# Nanobody substitutions against a bacterial MIP18 family-like domain

The surface this nanobody covers runs from the target's N-terminal loop and first helix across several strands to the loops near its C-terminus. It mixes aliphatic and aromatic side chains with both acidic and basic ones. The target is a bacterial MIP18 family-like domain-containing protein, possibly just one domain of it.

Target sequence: MRTELNEVEKRVVEELKKVKDPETGSDIVSLGLVYGMTIEGSYAEIWVSFARRLNVCPFCKAIGWTMIDKITRDIVARLEAMGFRRIKVVESINPSIAYYGGEEEG

Starting nanobody: QVQLVESGGGLVQAGGSLRLSCAASGFTISKTNPYWYRQAPGKEREWVAAIFWFPDRAEYADSVKGRFTISRDNAKNTVYLQMNSLKPEDTAVYYCYVLRGRHYWGQGTQVTVSA

Modelled complex:
Amino acid sequence: MRTELNEVEKRVVEELKKVKDPETGSDIVSLGLVYGMTIEGSYAEIWVSFARRLNVCPFCKAIGWTMIDKITRDIVARLEAMGFRRIKVVESINPSIAYYGGEEEG
Amino acid sequence: QVQLVESGGGLVQAGGSLRLSCAASGFTISKTNPYWYRQAPGKEREWVAAIFWFPDRAEYADSVKGRFTISRDNAKNTVYLQMNSLKPEDTAVYYCYVLRGRHYWGQGTQVTVSA
Repeated sequence: MRTELNEVEKRVVEELKKVKDPETGSDIVSLGLVYGMTIEGSYAEIWVSFARRLNVCPFCKAIGWTMIDKITRDIVARLEAMGFRRIKVVESINPSIAYYGGEEEG
Repeated sequence: QVQLVESGGGLVQAGGSLRLSCAASGFTISKTNPYWYRQAPGKEREWVAAIFWFPDRAEYADSVKGRFTISRDNAKNTVYLQMNSLKPEDTAVYYCYVLRGRHYWGQGTQVTVSA
């Protein structure tokens, strides 16, 4: 069963659909890379599954980190343009891995 | 205050089944990505299963795939782990985990599978 998106979440998805994977040319939403989001006021947390790309082959591993950085920076730039002031991009399979936004202390 | 409370653990014979529950309070589990982890004595905590909301899908560690099923009931604000065909190597403390701005862990529930 699919959970309904609110207005802000819909706008975030529209922006994420503009983020292209450099290798395929397809956007990260269509590729099924986005696994969730947490939106609270000016805070945005985007969940992505990049880990599978790093385990395909040795060559793909080396290029994969460069691609992850490019995609992550594009996500962050677009969310900043929407007015978000705190942004996290985390790995869906292992959420202790933050591609952006760093660790937070408890 | 955000809180996660696991329950449903216990002693079971190999081949048996258990269902773990993780009741959440202080937030709504809809639009979150809950995880189950486990830690056996003398070992590092390891990921077991996760359930995602966008889109709805579940992911499993290879060691439990086909035997364990993660699910959620948004009306009860609860996450479940159905564990079938249990093996002695599944013996561990099982933890519920959610990242929602901060990392939240439950206190764990013991599962013991006797040979």

All structures and binding effects here are computed, not measured. Numbering is sequential along each chain and follows no antibody scheme. Every substitution is in the binder, and each mutant is built on and compared with the working design, the best one so far.

## 1. Asparagine 33 to leucine

Asn33, in CDR1, rests against target Trp47. With leucine there, the mutant ranks lower. Leu33 still touches the tryptophan, but binder Tyr35 loses its own contact with that ring, and packing shifts at binder Phe54 and Leu99. The branched side chain may unsettle its neighbours.

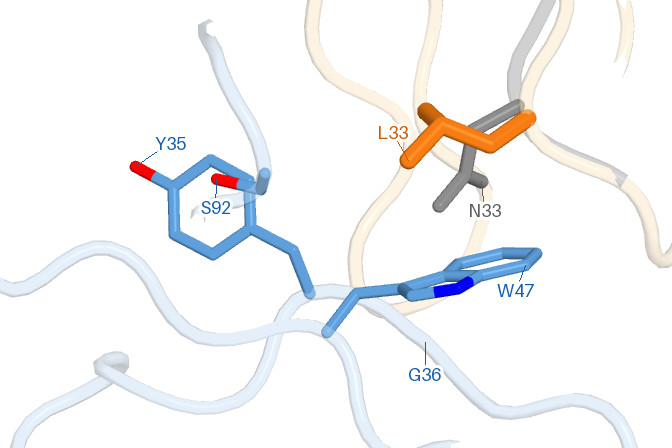
Asparagine 33 to leucine near target Trp47 and Tyr35, with the old side chain gray, the new one orange and target residues blue. In every panel, a dashed line is a polar contact in that particular model; a bond that most other predictions lack is treated as absent in the text.

## 2. Phenylalanine 52 to tyrosine

Phe52, in CDR2, lies against target Tyr35 and Ser92. On changing it to tyrosine, the modelled interface deteriorates. The ring keeps both contacts and adds a hydrogen bond to the Ser92 backbone, while binder Glu59 trades target Ile93 for a salt bridge with target Arg52. These polar gains may not repay the cost of taking a hydroxyl out of water.

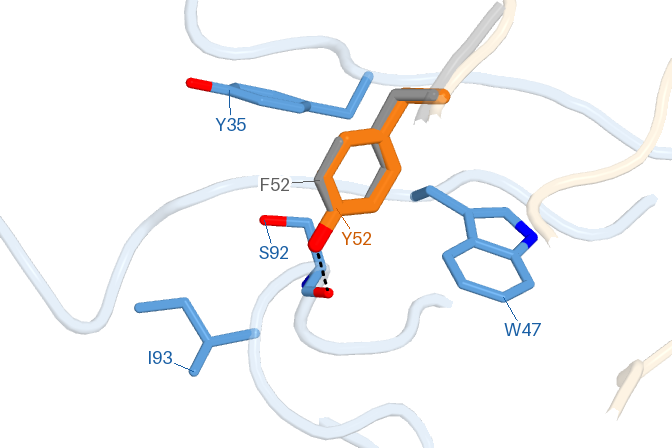
Phenylalanine 52 to tyrosine, with target Tyr35, Ser92 and Ile93.

## 3. Phenylalanine 54 to tyrosine

Phe54, in CDR2, contacts target Leu5, Val13, Val34 and Met37, and its backbone hydrogen-bonds to that of target Tyr35. The tyrosine mutant ranks about level, so phenylalanine stays. Tyr54 keeps all of that packing except Val34, and its backbone bond moves to target Gly36. This hydrophobic patch seems to accept either ring.

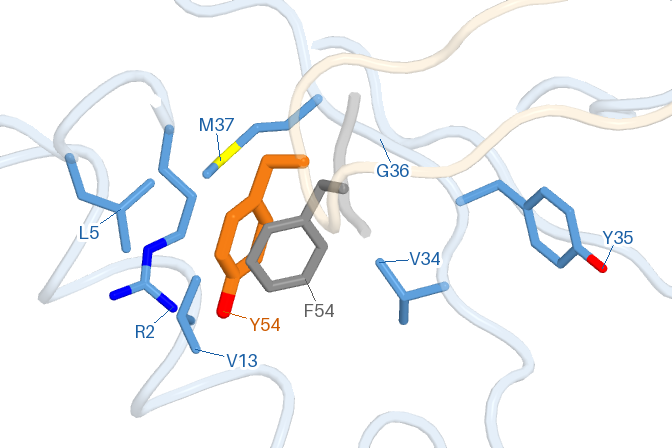
Phenylalanine 54 to tyrosine among target Leu5, Val13, Val34 and Met37.

## 4. Phenylalanine 52 to asparagine and glycine 101 to arginine

Phe52 contacts target Tyr35 and Ser92, while Gly101, in CDR3, makes a backbone hydrogen bond to target Lys88. The double mutant comes out far behind in the prediction. No reliable binding arrangement emerges, so there are no new contacts to read. Losing the aromatic ring is a plausible cause, but this mutant alone cannot separate the substitutions.

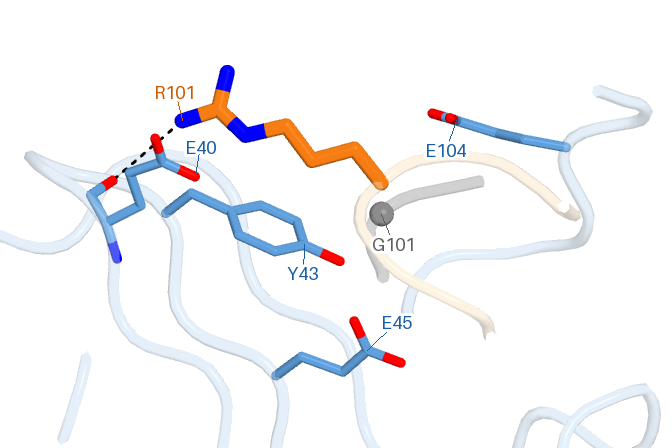
Glycine 101 to arginine, with target Glu40, Tyr43 and Glu45.

## 5. Aspartate 56 to methionine

Asp56, in CDR2, only grazes target Arg2. Methionine leaves the prediction essentially unchanged and is not kept. It finds no consistent partner on the target, which suggests that this position lies outside the useful interface.

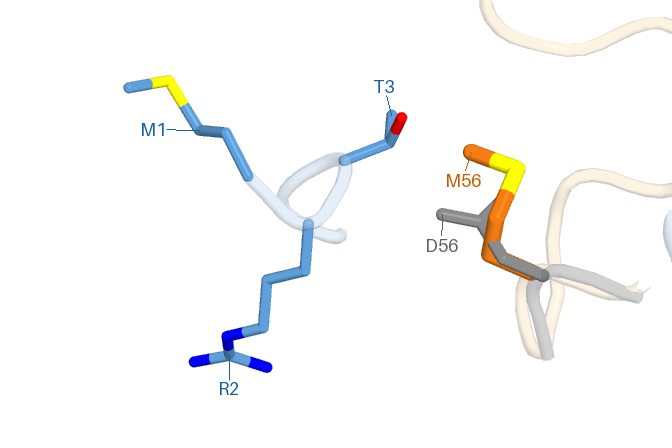
Aspartate 56 to methionine near target Met1, Arg2 and Thr3.

## 6. Glycine 101 to arginine

Here the substitution at Gly101, whose backbone bonds to target Lys88, is made alone. The mutant is expected to be a stronger binder and becomes the working design. Arg101 forms a salt bridge with target Glu40 and lies against target Tyr43, while binder Glu59 gains a salt bridge with target Arg52. These gains apparently outweigh the nearby positive charge of target Arg86. The result also points to Asn52 as the problem in mutant 4.

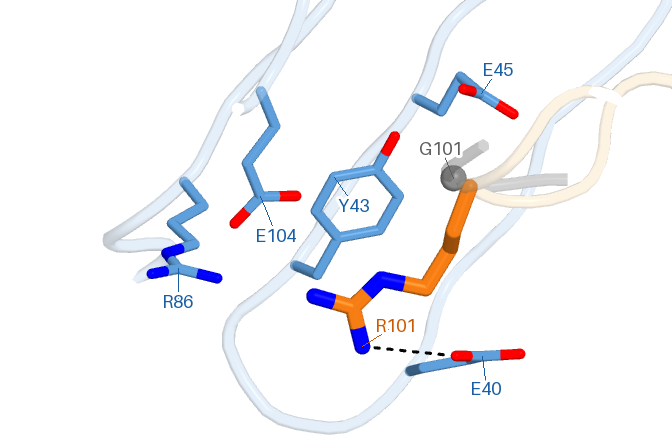
Glycine 101 to arginine, with target Glu40, Tyr43 and Arg86.

## 7. Asparagine 33 to leucine

Asn33, which contacts target Trp47, changes to leucine in the design that now carries Arg101. The mutant ranks lower. Leu33 keeps that contact and binder Trp53 gains it, but binder Tyr35 again loses it, and binder Phe54 again trades target Met37 for Val29. The repeat supports the idea that leucine disturbs the surrounding packing.

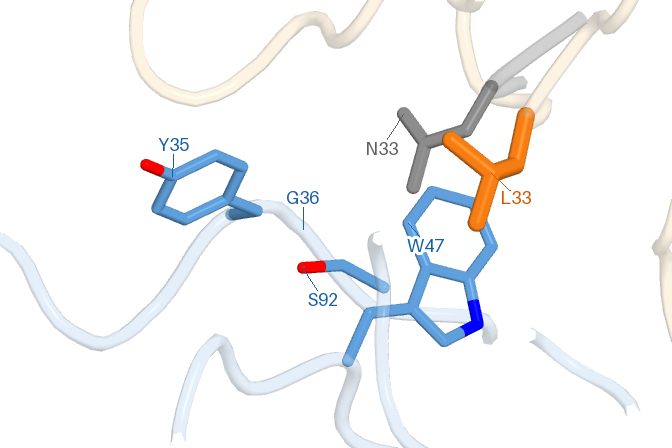
Asparagine 33 to leucine, with target Tyr35, Trp47 and Ser92.

## 8. Lysine 31 to threonine

Lys31, in CDR1, touches target Thr3, forms a salt bridge with Glu9 and hydrogen-bonds to the Glu4 backbone. With threonine, a weaker binder is expected. Thr31 merely brushes target Arg2 and Met37. It is probably too short to reach the lysine's partners, and it has no charge to offer the glutamate.

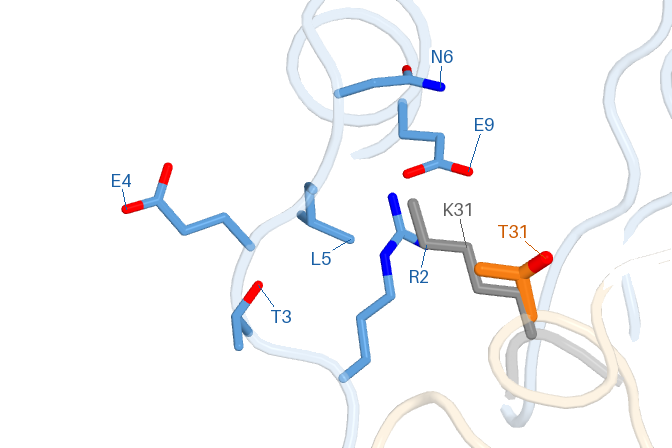
Lysine 31 to threonine beside target Thr3, Glu4 and Glu9.

## 9. Tyrosine 35 to tryptophan

Binder Tyr35, in CDR1, sits against target Trp47 and Pro95 and hydrogen-bonds to the Ser92 backbone. Tryptophan comes out behind in the prediction. It touches more of the target, Trp47 and the whole stretch from Ser92 to Pro95, but the hydrogen bond is gone and CDR2 contacts rearrange. The double ring may be too bulky here.

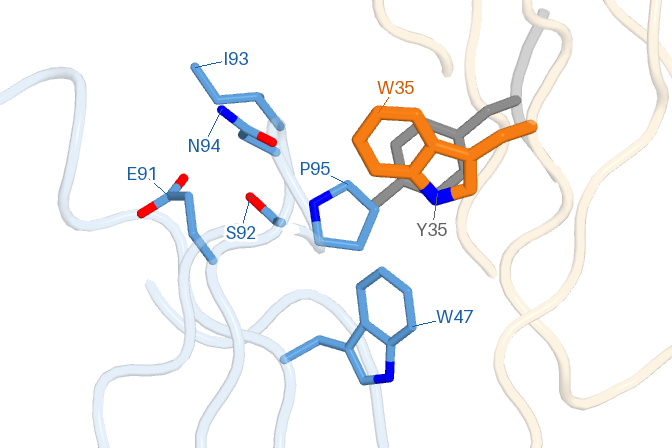
Tyrosine 35 to tryptophan, with target Trp47 and the stretch from Ser92 to Pro95.

## 10. Arginine 101 to threonine

Arg101 pairs with target Glu40 and leans on Tyr43, close to Arg86. The modelled interface deteriorates when threonine replaces it. Thr101 scarcely reaches Glu40. Together with the glycine comparison, this suggests that the position benefits from length and positive charge.

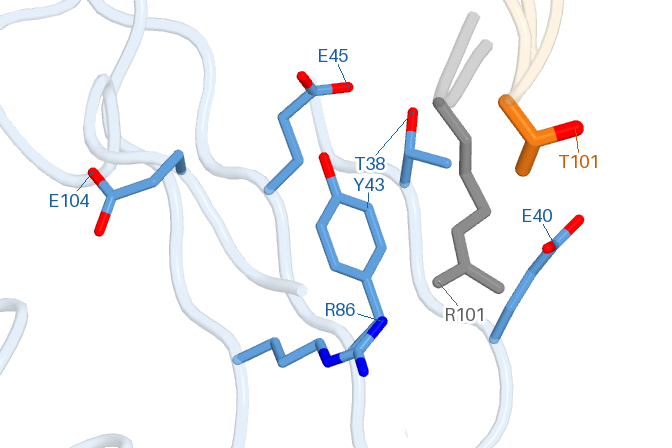
Arginine 101 to threonine, with target Glu40, Tyr43 and Arg86.

## 11. Tyrosine 35 to phenylalanine and leucine 99 to arginine

Binder Tyr35 contacts target Trp47, Pro95 and the Ser92 backbone, while Leu99, in CDR3, touches target Glu45 and Trp47. With both substituted, the modelled interface improves, and the pair is carried forward.

Phe35 gives up the hydrogen bond and nestles among target Trp47, Ile93 and Pro95. Arg99 keeps the leucine's contacts and adds a salt bridge with target Glu45 and a hydrogen bond to the Pro95 backbone, although target Lys88 is close. Arginine plausibly suits an acidic neighbour better than leucine does, but neither substitution is tested alone, so the credit belongs to the pair.

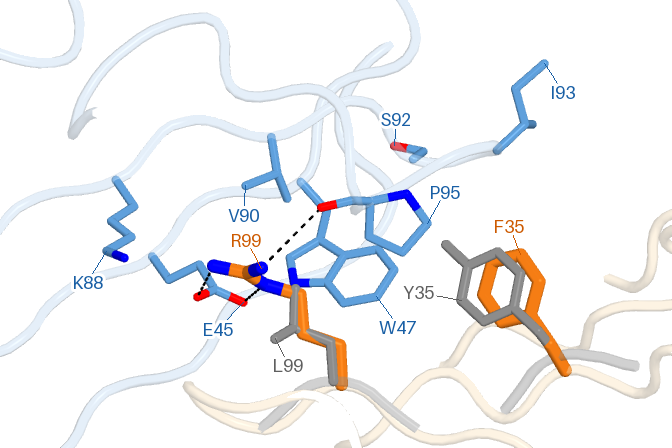
Leucine 99 to arginine and tyrosine 35 to phenylalanine, with target Glu45, Trp47, Ile93 and Pro95.

## 12. Histidine 103 to aspartate

His103, in CDR3, makes only glancing contact with target Pro95, Ser96 and the C-terminal tail. Aspartate makes no appreciable difference to the ranking, and histidine stays. Asp103 has no persistent target contact, so the histidine's light contacts probably contribute little.

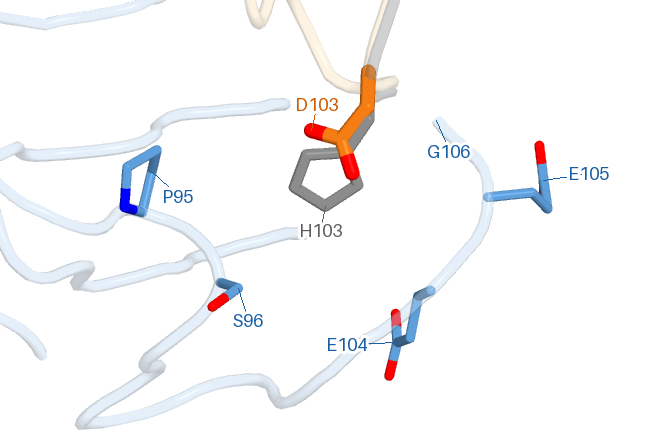
Histidine 103 to aspartate near target Pro95, Ser96 and Glu104.

## 13. Lysine 31 to arginine and arginine 57 to isoleucine

Lys31 engages target Thr3, Glu4 and Glu9. Arg57, in CDR2, lies along target Tyr35 and hydrogen-bonds to it and to the Gly32 backbone, near the like charge of target Arg52. The double mutant comes out about even and is not adopted.

Arg31 preserves the salt bridge and backbone hydrogen bond. Ile57 still touches target Tyr35, shedding both the hydrogen bonds and the potential repulsion. Each substitution may be neutral, or their effects may cancel.

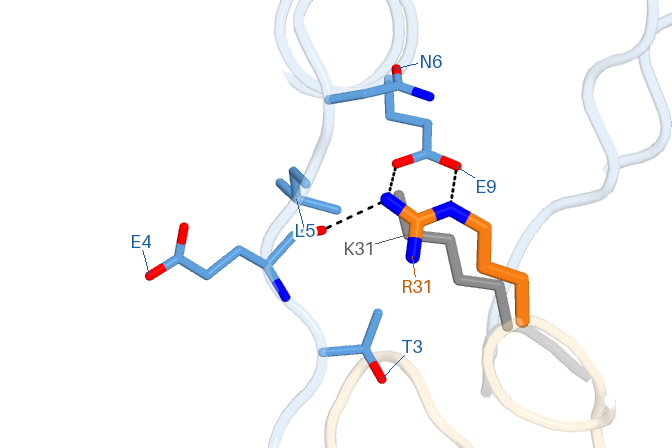
Lysine 31 to arginine, with target Thr3, Glu4 and Glu9.

## 14. Proline 55 to valine

Pro55, in CDR2, is only just in contact with target Val34. The valine mutant ranks higher and becomes the working design. Val55 and its neighbour Phe54 both gain packing against target Tyr35, while binder Arg57 loses it and binder Phe52 leaves target Trp47. Removing proline's backbone constraint may let the loop settle more closely around the tyrosine.

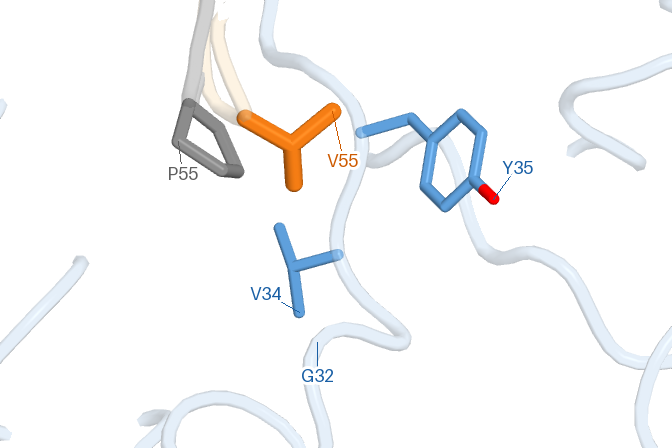
Proline 55 to valine, with target Gly32, Val34 and Tyr35.

## 15. Phenylalanine 35 to leucine

Binder Phe35 touches target Trp47, Ile93 and Pro95. Leucine here is expected to make a weaker binder. It reaches the same residues, and other binder positions even gain contacts, so the contacts do not explain the result. A flat ring may fit against tryptophan and proline better than a branched chain.

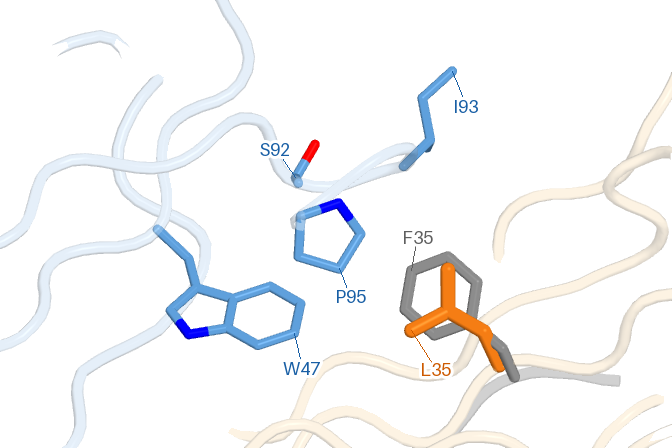
Phenylalanine 35 to leucine among target Trp47, Ile93 and Pro95.

## 16. Serine 30 to arginine

Ser30, in CDR1, lightly brushes target Thr3. With arginine the ranking holds steady, and serine is retained. Arg30 makes fuller contact with Thr3 but forms no salt bridge, so its charge seems to go unused.

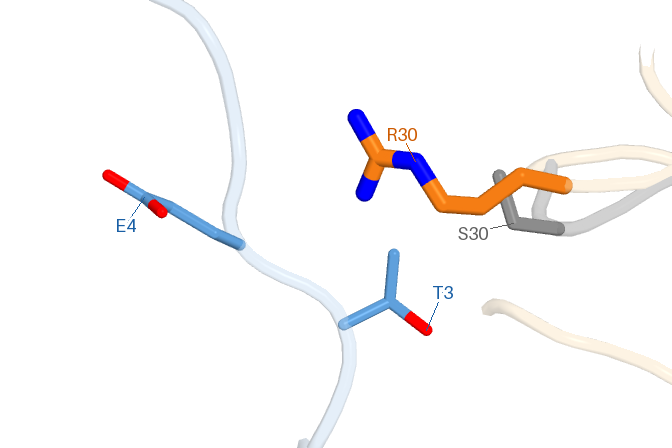
Serine 30 to arginine beside target Thr3 and Glu4.

## 17. Serine 30 to alanine and phenylalanine 54 to arginine

Ser30 has only marginal contact with target Thr3, whereas Phe54 now touches target Val13, Val29 and Val34 through Met37. The double mutant comes out behind in the prediction. Ala30 is as peripheral as the serine. Arg54 keeps the backbone bond and packing at target Tyr35 and Gly36, but loses the valines and methionine and brings its charge near target Arg2. That loss of hydrophobic packing is the likelier cause, though it is not isolated.

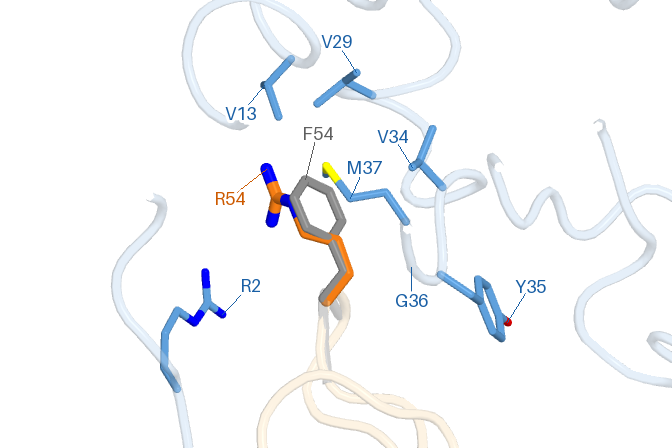
Phenylalanine 54 to arginine, with target Arg2, Val13, Val29, Val34 and Met37.

## The final design

The best design is mutant 14, which carries tyrosine 35 to phenylalanine, proline 55 to valine, leucine 99 to arginine and glycine 101 to arginine. It ranks far higher than the starting nanobody, and its interface is predicted with confidence.

Final sequence: QVQLVESGGGLVQAGGSLRLSCAASGFTISKTNPFWYRQAPGKEREWVAAIFWFVDRAEYADSVKGRFTISRDNAKNTVYLQMNSLKPEDTAVYYCYVRRRRHYWGQGTQVTVSA

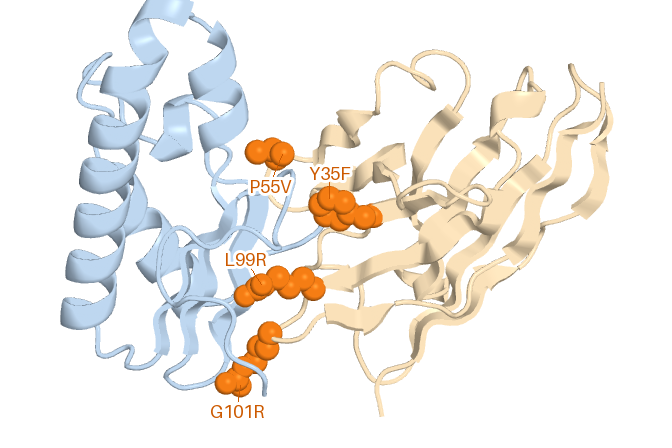
The final complex, with the target pale blue, the binder pale orange and the side chains that differ from the start as orange spheres.

## What this target wants from a binder

The predictions favor a hydrophobic, largely aromatic core. At binder position 54, phenylalanine or tyrosine suits the patch around target Val13 and Met37. Position 52 does best with phenylalanine against target Tyr35 and Ser92, and valine beats proline at 55. At position 35, a single aromatic ring is preferred beside target Trp47 and Pro95, with asparagine at 33 next to it.

Around that core, they favor long, positive side chains that reach the target's glutamates: lysine, or possibly arginine, at 31 for Glu9, and arginine at 101 for Glu40. Arginine at 99, facing Glu45, is supported in combination with Phe35. Binder Trp53, Tyr97 and Arg100 also contact the target but are untested, while positions 30, 56 and 103 appear indifferent to the substitutions tried.

The predictions disfavor leucine at 33, tryptophan or leucine at 35, tyrosine and especially asparagine at 52, threonine at 31 or 101, and probably arginine at 54. An extra hydrogen bond or a wider spread of contacts does not by itself improve the modelled interface.